Substitutions in a helical minibinder against a bleomycin resistance protein

Target, the bleomycin resistance protein from Pseudovibrio: MKRIGDNMQTSQELCVLACLPSLDLQETEKFYRDYLGFEAAVYQDETTLILKKGSIEIMFNATEDPAICQESQVYIRGIAITSLYEDLKAKNWSNAPLAKLSEFTDRPWGMREFYIQDPHGNLLCFGHEIEE

Starting minibinder: GLEEELKFLEKLYAAVEEIMKDLMKEIRKAEAIVAENGTKESQEHLMKLIKEWQRLRRLDMNTDHAIRQVRKAMQ

Here is the predicted structure of the unmutated complex.
Amino acid sequence: MKRIGDNMQTSQELCVLACLPSLDLQETEKFYRDYLGFEAAVYQDETTLILKKGSIEIMFNATEDPAICQESQVYIRGIAITSLYEDLKAKNWSNAPLAKLSEFTDRPWGMREFYIQDPHGNLLCFGHEIEE
Amino acid sequence: GLEEELKFLEKLYAAVEEIMKDLMKEIRKAEAIVAENGTKESQEHLMKLIKEWQRLRRLDMNTDHAIRQVRKAMQ
């Protein structure tokens, strides 16, 4: 029998580490920590930043080409995104003018989703299945 | 004016979401073909659909944002 807590990812389970570009690793760290609630950097050097929030791990690689960010996306699934959205909506987005938060709505393709564009143009998509 | 721009953006947004709905159905069909008997042509077709999905996702986000900005400006 599987309890709700048994579905949380641990070091013993497979997980996904997304790789995203960054135009400025310090700006990236500040945004992801201040807005998305990521923890202090797991790793950081001149070209690489690794941030973690629970089971979400993202490695950012430095780039000078903004077009790479405009082509980069990740999809994050889970029912916990509803509480995350409420936290995000409460933030003052005027303090992050290059970033965007969408509405959180039921999509005609069967998912309830919202999007974040980070300050460099990476698209983070958050969704869970609509239960009928 | 702003009301005309808002009406245009709302129509665009609805159209983008309808296209994405239809595209997801095509992606599911293409995924099933690749899973059953994946040829190079079937894999390339699936990849083309996925790339179009990613492009439309950005358009969906950008259109949503534009609608919100026009509504804010109308206040």
């Amino acid at each position: 029998m599987k309890r709700i807590g048994d579905n949380m990812q641990t070091s013993q389970e497979l997980c996904v580490l997304a790789c995203l570009p960054s135009l400025d690793l310090q700006e990236t760290e500040k945004f992801y920590r201040d807005y998305l609630g990521f923890e202090a950097a797991v790793y950081q050097d001149e070209t690489t930043l690794i941030l973690k929030k629970g089971s979400i791990e993202i490695m950012f690689n430095a780039t000078e080409d903004p077009a790479i960010c405009q082509e980069s996306q990740v999809y994050i699934r889970g029912i916990a995104i509803t509480s995350l959205y409420e936290d995000l909506k409460a933030k003052n987005w005027s303090n992050a003018p290059l970033a965007k938060l969408s509405e959180f709505t039921d999509r005609p393709w069967g998912m309830r989703e919202f999007y974040i564009q980070d300050p460099h143009g990476n698209l983070l998509c958050f969704g869970h299945e609509i239960e009928e | 004016g702003l009301e005309e721009e808002l009406k245009f953006l709302e129509k665009l947004y609805a159209a983008v979401e309808e296209i994405m709905k239809d595209l997801m159905k095509e992606i599911r069909k293409a995924e099933a073909i690749v899973a059953e008997n994946g040829t190079k042509e079937s894999q390339e077709h699936l990849m083309k659909l996925i790339k179009e999905w990613q492009r439309l996702r950005r358009l969906d986000m950008n259109t949503d944002h534009a609608i919100r900005q026009v509504r804010k400006a109308m206040q």

All structures and outcomes here were computed, so each verdict on binding is a prediction and not a measurement.

1. Changing the binder's lysine 21 to tryptophan and glutamine 54 to threonine was predicted to impair binding severely. Lys21 had rested against the target's loop residue Pro108, while Gln54 had packed and hydrogen-bonded with the target's Gln73. The new design could not be placed reliably, leaving the responsible substitution unclear, and the starting design remained the current lead.

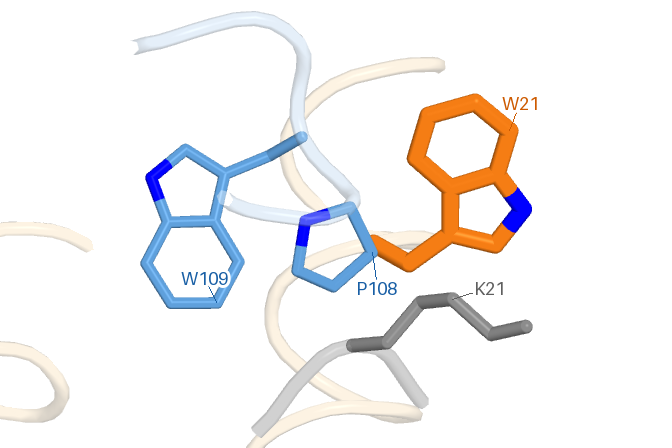
Lysine 21 to tryptophan near the target's Pro108 and Trp109, with the old side chain gray, the new one orange and target residues blue. These views use one predicted model apiece and draw its polar contacts as dashes; the text follows the consensus of the predictions, so the two can differ.

2. With glutamine 54 to asparagine, arginine 57 to phenylalanine and aspartate 60 to leucine, predicted affinity decreased sharply. The binder's Arg57 and Asp60 had formed salt bridges with the target's Glu113 and Arg107, respectively, which neither hydrophobic replacement could do. No dependable pose emerged to separate these losses from the shortening at position 54.

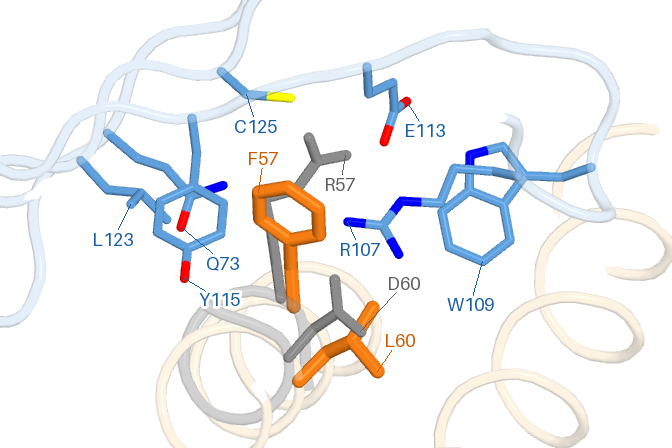
Arginine 57 to phenylalanine and aspartate 60 to leucine, with target residues including Arg107, Glu113 and Tyr115.

3. The design with methionine 20 to leucine and aspartate 64 to asparagine was predicted to bind far more weakly. The binder's Met20 had touched the target's Trp109, and its Asp64 had touched Ser102. Both substitutions were modest, one adding a branch and the other removing a charge, but the pose became uncertain and the old contacts did not explain so large a drop.

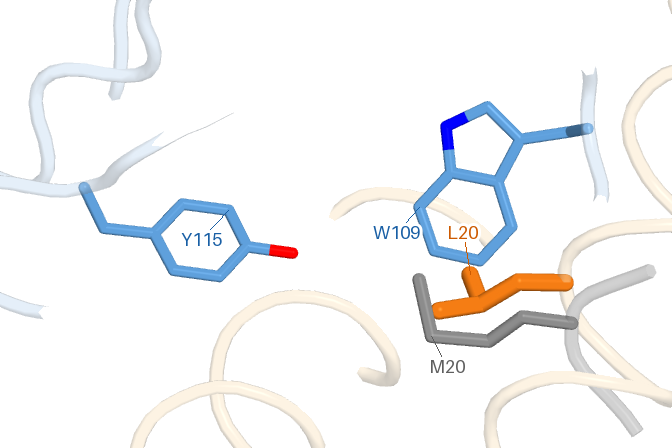
Methionine 20 to leucine beside the target's Trp109 and Tyr115.

4. Tyrosine 13 to glutamine, glutamate 17 to valine and aspartate 64 to lysine were together predicted to impair binding. All three affected the surroundings of the target's Arg107. The binder lost the Tyr13 hydrogen bond and Glu17 salt bridge to it, and Lys64 brought a positive charge close by, which probably added repulsion. The binder's Arg68 also lost its salt bridge to the target's Glu103.

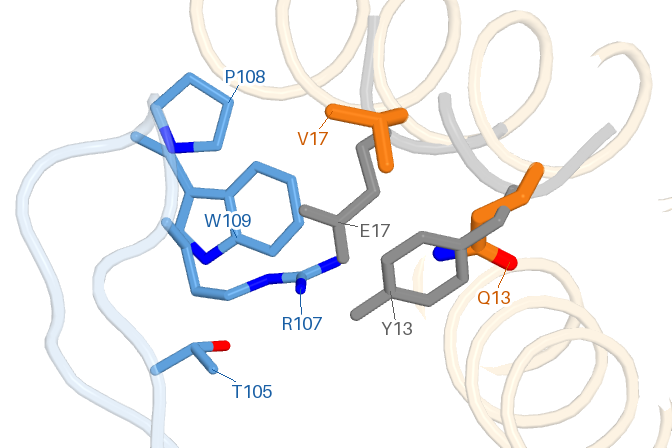
Glutamate 17 to valine and tyrosine 13 to glutamine, near the target's Arg107, Pro108 and Trp109.

5. Methionine 24 to lysine, aspartate 64 to glutamate and arginine 68 to lysine increased predicted affinity, and this design became the current lead. The binder's Lys24 kept the packing on the target's Trp109, and Lys68 kept the salt bridge to Glu103. The longer Glu64 reached the target's Arg107 and hydrogen-bonded to the backbone of Glu103, despite nearing that residue's negative charge. These new contacts were a plausible source of the gain, though no substitution was tested alone.

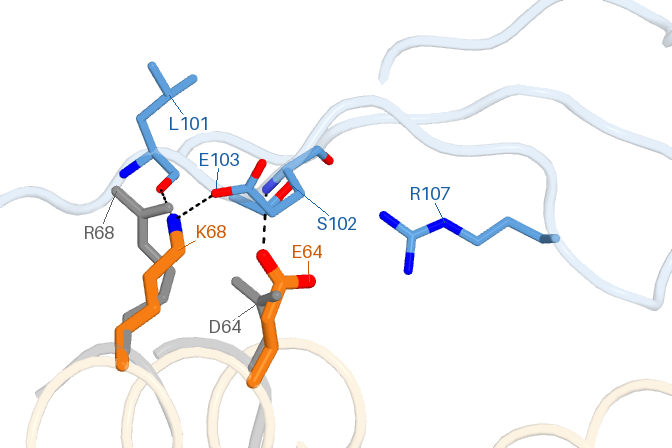
Aspartate 64 to glutamate and arginine 68 to lysine, with the target's Ser102, Glu103 and Arg107.

6. After glutamate 17 to aspartate, methionine 20 to tyrosine and glutamate 64 to proline, the binder was predicted to bind much more weakly. There was no trustworthy pose to inspect. Proline may have disrupted the second helix, and it could not retain Glu64's polar contacts. The shorter Asp17 may also have fallen short of the target's Arg107.

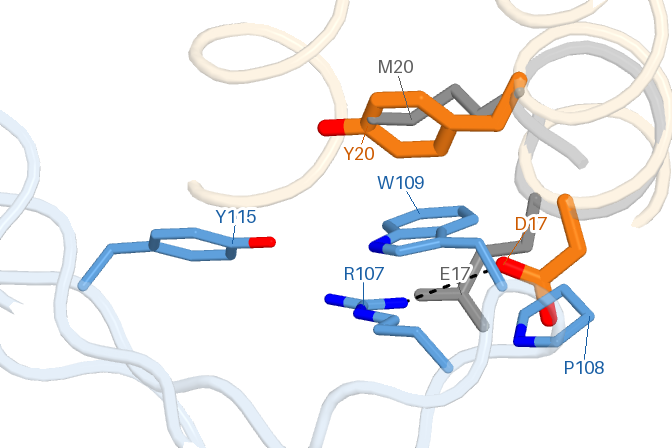
Glutamate 17 to aspartate and methionine 20 to tyrosine, near the target's Arg107, Pro108 and Trp109.

7. Predicted affinity fell steeply with glutamate 64 to leucine and lysine 68 to arginine, and the model found no convincing complex. Arginine had already paired with the target's Glu103 in the starting design, so suspicion fell mainly on the binder's Leu64. Its side chain could neither accept a hydrogen bond from the target's backbone nor attract Arg107.

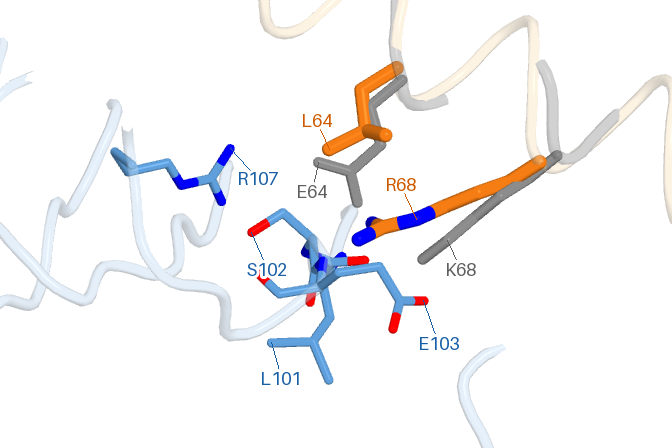
Glutamate 64 to leucine and lysine 68 to arginine, laid onto the earlier pose beside the target's Ser102, Glu103 and Arg107.

8. Tryptophan 53 to phenylalanine with aspartate 60 to leucine was predicted to improve binding, making this the current lead. The binder's Phe53 still packed against the target's Trp109, whereas Leu60 gave up the salt bridge to Arg107 and hydrogen bond to Tyr115. The binder's Arg57 exchanged its salt bridge with the target's Glu113 for a hydrogen bond to Gln73 and packing on Leu123. Removing a partly buried charge may have helped, but the contacts alone did not settle it. Leu60 was evidently tolerable here, pointing toward the other substitutions as the trouble in design 2.

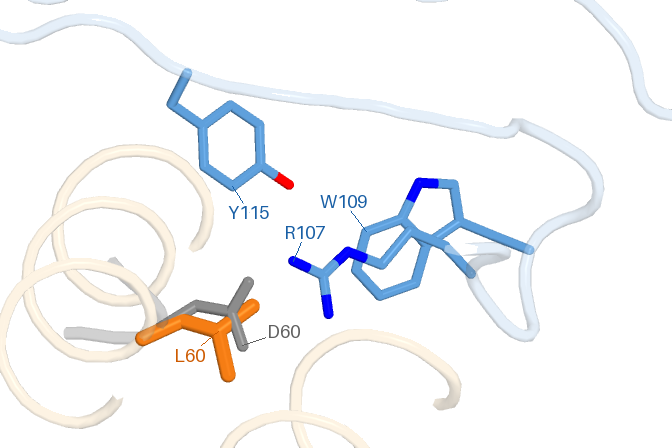
Aspartate 60 to leucine, with the target's Arg107, Trp109 and Tyr115.

9. Combining lysine 21 to proline, arginine 58 to lysine and glutamate 64 to leucine was predicted to weaken binding greatly. The binder's Arg58 had hydrogen-bonded to the target's backbone at Cys69, Gln70, Ser72 and Gly121, a network that lysine's single amino group would struggle to reproduce. With a proline in the first helix, Leu64 again present and no reliable pose, the cause stayed open.

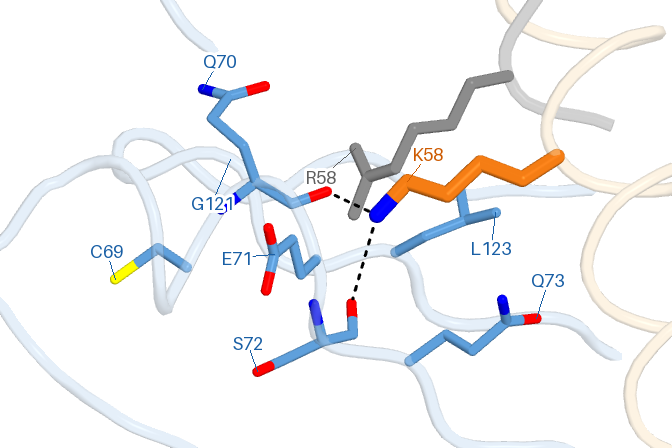
Arginine 58 to lysine among target residues including Cys69, Gln70, Ser72 and Gly121.

10. Glutamate 64 to aspartate and lysine 68 to glutamine left predicted affinity about unchanged, so the current lead stayed. The binder's Asp64 preserved the hydrogen bond to the target's Glu103 backbone. Gln68 lost the salt bridge to Glu103 but kept a hydrogen bond that Lys68 had been making to the target's Leu101 backbone. This suggested that the charge at 68 was dispensable.

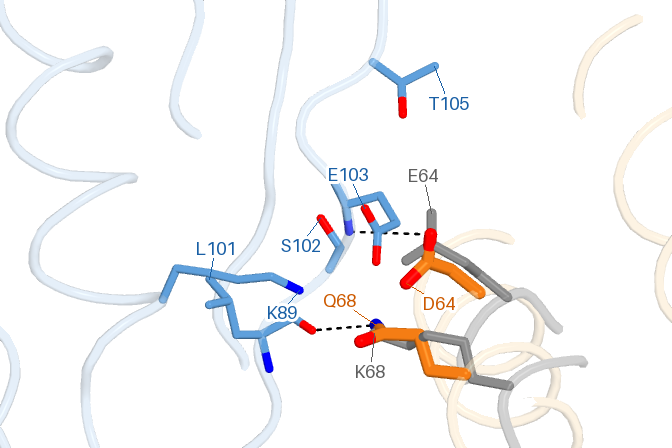
Glutamate 64 to aspartate and lysine 68 to glutamine, beside the target's Leu101, Ser102 and Glu103.

11. The design carrying tyrosine 13 to aspartate, lysine 24 to glutamate and methionine 61 to isoleucine was predicted to bind more weakly. The binder's Asp13 made no lasting contact, despite a charge complementary to the target's Arg107, perhaps because it was too short. Glu24 still lay against the target's Trp109, and Ile61 occupied much the same patch around Tyr115 as methionine had. The binder's Arg57 also lost its packing on the target's Tyr75.

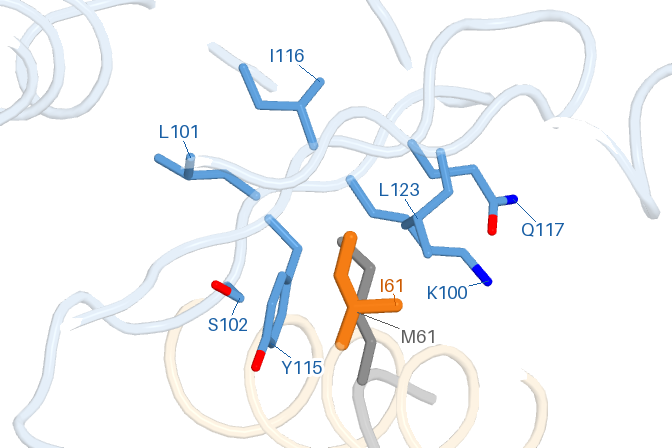
Methionine 61 to isoleucine, with target residues including Lys100, Tyr115, Gln117 and Leu123.

12. Tyrosine 13 to phenylalanine and arginine 58 to glutamine produced a large decrease in predicted affinity. Lacking the hydroxyl, the binder's Phe13 only grazed the target's Arg107. The shorter, neutral Gln58 lost all of arginine's hydrogen bonds to the target's backbone. Both losses probably mattered, though their shares could not be separated.

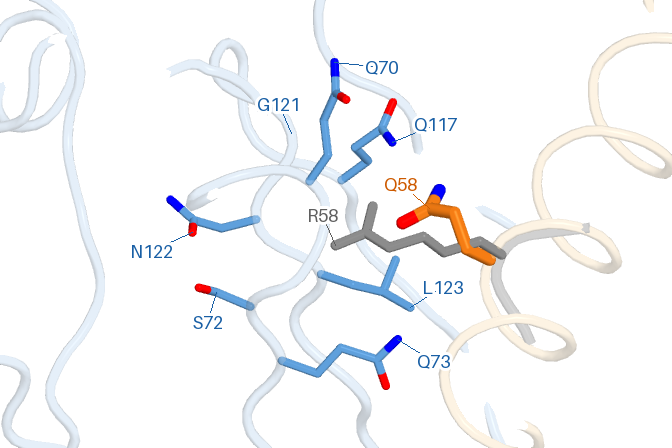
Arginine 58 to glutamine near the target's Gln70, Ser72, Gly121 and Leu123.

13. With tyrosine 13 to asparagine and lysine 68 to tyrosine, the design was predicted to bind far more weakly. Neither new side chain held a stable contact, so the binder lost links to the target's Arg107, Leu101 and Glu103. Unlike glutamine in design 10, the bulky Tyr68 did not keep the hydrogen bond to the target's Leu101 backbone. A salt bridge from the binder's Glu64 to the target's Arg107 did not compensate.

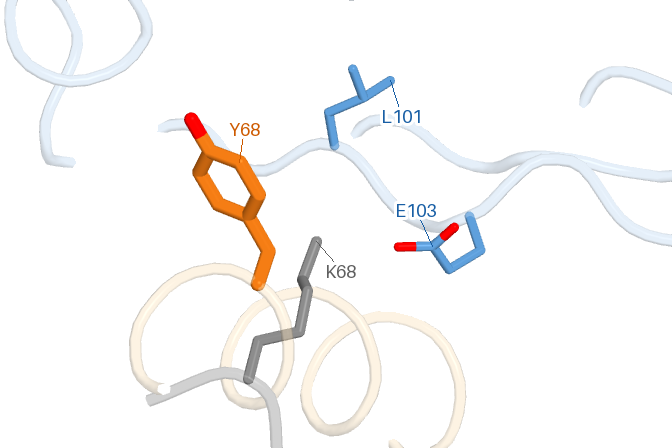
Lysine 68 to tyrosine beside the target's Leu101 and Glu103.

14. Methionine 61 to leucine plus glutamate 64 to aspartate made little difference to predicted affinity and was not carried forward. The binder's Leu61 still covered the target's Lys100, Ser102, Tyr115 and Gln117, while losing Leu101 and Ile116. Asp64 again held the target's Glu103 backbone, suggesting that either acid could serve here.

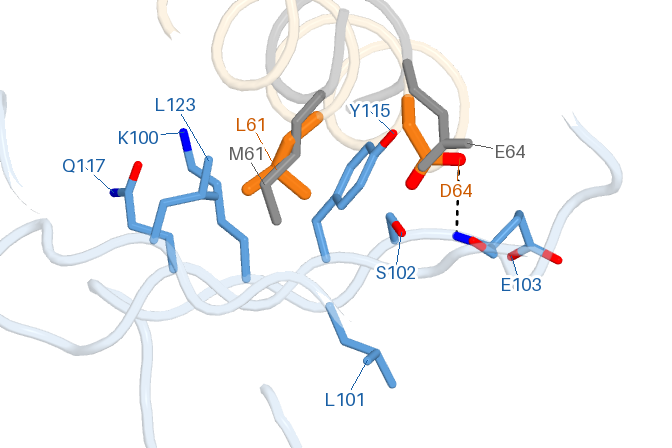
Methionine 61 to leucine and glutamate 64 to aspartate, with target residues including Lys100, Glu103 and Tyr115.

15. The design with methionine 47 to lysine and methionine 61 to phenylalanine was predicted to bind more tightly and became the current lead. Binder position 47 had no persistent target contact before or after. Phe61 packed against the target's Lys100, Ser102, Tyr115, Gln117 and Leu123, where a broad, rigid ring may have fitted better than a flexible chain. It was the likelier contributor, although an indirect effect of Lys47 remained possible. The gain came despite losing the hydrogen bond from the binder's Asn62 to the target's Lys100.

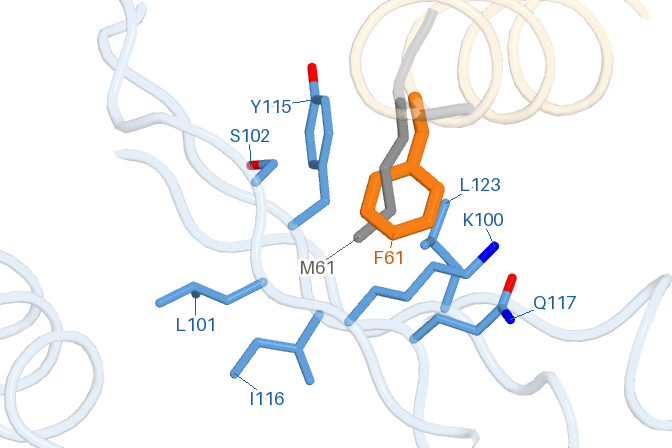
Methionine 61 to phenylalanine, with target residues including Lys100, Tyr115, Gln117 and Leu123.

16. Tyrosine 13 to leucine, phenylalanine 53 to leucine and phenylalanine 61 to isoleucine were predicted to impair binding heavily. The binder's Leu13 no longer engaged the target's Arg107, and Leu53 lost contact with Trp109, as did the binder's Arg28, which had hydrogen-bonded to its backbone. Ile61 stayed on the target's Tyr115 patch. The smaller aliphatic side chains at 13 and 53 apparently lacked the reach of the rings.

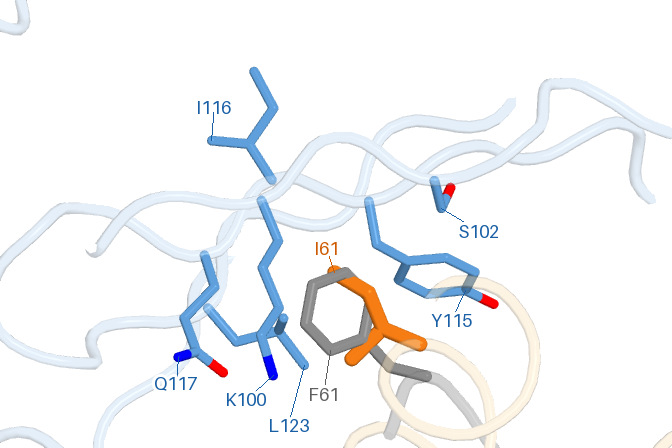
Phenylalanine 61 to isoleucine, near the target's Lys100, Tyr115, Ile116 and Leu123.

17. Phenylalanine 61 to histidine with glutamate 64 to aspartate lowered predicted affinity sharply, and the binder could not be positioned with confidence. Asp64 had been tolerated in designs 10 and 14, making His61 the stronger suspect. Its smaller, polar ring may have been a poor match for the surface around the target's Tyr115 and Leu123.

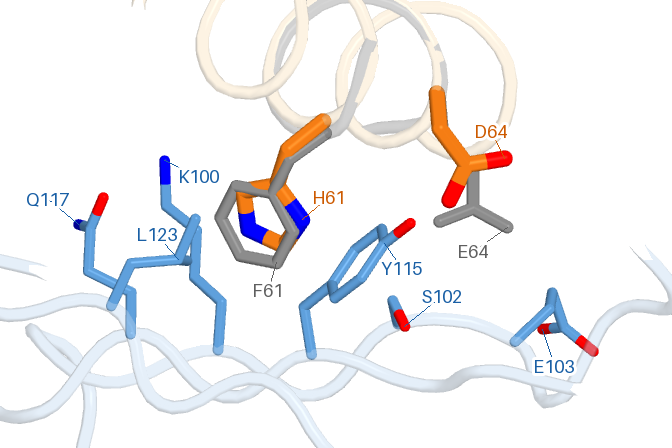
Phenylalanine 61 to histidine and glutamate 64 to aspartate, laid onto the earlier pose near the target's Glu103, Tyr115 and Leu123.

18. Glutamate 17 to serine, glutamine 54 to threonine and leucine 60 to asparagine gave a design predicted to bind much more weakly. The binder's Thr54 retained the contacts with the target's Gln73, and position 60 made little contact either way. The clearest loss was at Ser17, which could not form glutamate's salt bridge with the target's Arg107. The binder's Arg28 also released the target's Trp109 backbone.

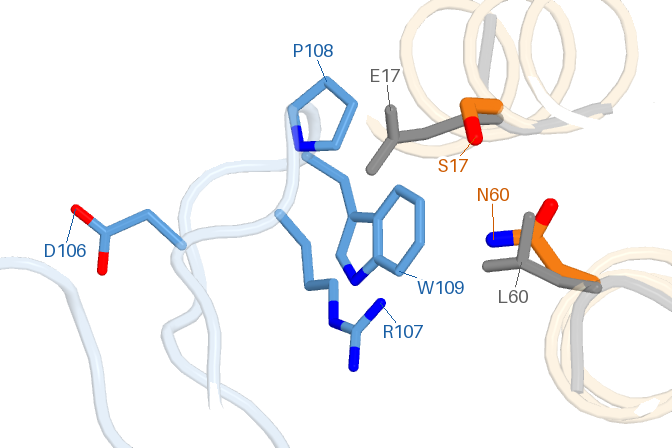
Glutamate 17 to serine and leucine 60 to asparagine, near the target's Arg107, Pro108 and Trp109.

Design 15 was the best overall and was predicted to bind far more tightly than the starting binder. It combined the substitutions from designs 5, 8 and 15: Lys24, Lys47, Phe53, Leu60, Phe61, Glu64 and Lys68.

Final sequence: GLEEELKFLEKLYAAVEEIMKDLKKEIRKAEAIVAENGTKESQEHLKKLIKEFQRLRRLLFNTEHAIKQVRKAMQ

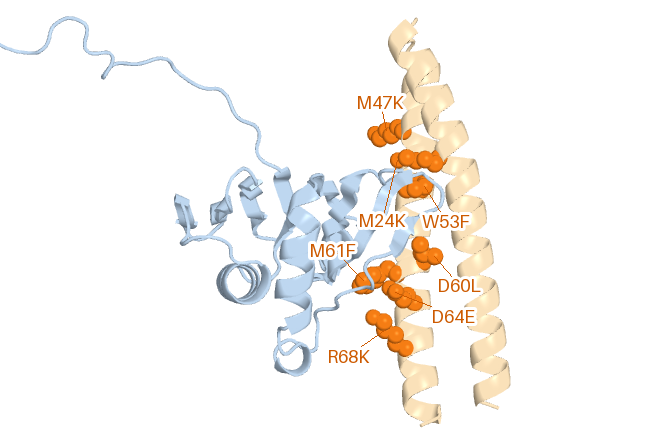
The final complex, with the target pale blue, the binder pale orange and side chains that differ from the start as orange spheres.

With the caveat that substitutions were always tested in groups, the predictions favored a first helix that gripped the target's Arg107, Pro108 and Trp109. That meant keeping the binder's Tyr13 and Glu17 for Arg107, Lys21 against Pro108, and Met20, Lys24 and Arg28 around Trp109.

On the binder's second helix, they favored an aromatic ring at 53 for the target's Trp109, Arg57 across Gln73 and Tyr75, and Arg58 for the backbone around Gln70, Ser72 and Gly121. Binder position 61 suited a large hydrophobic side chain, preferably phenylalanine, over the target's Tyr115 and Leu123. Position 64 suited an acid, and 68 a flexible hydrogen-bond donor, while 60 needed no charge. The predictions argued against helix prolines, replacing Tyr13, Glu17 or Arg58, histidine at 61, and neutral or positive residues at 64.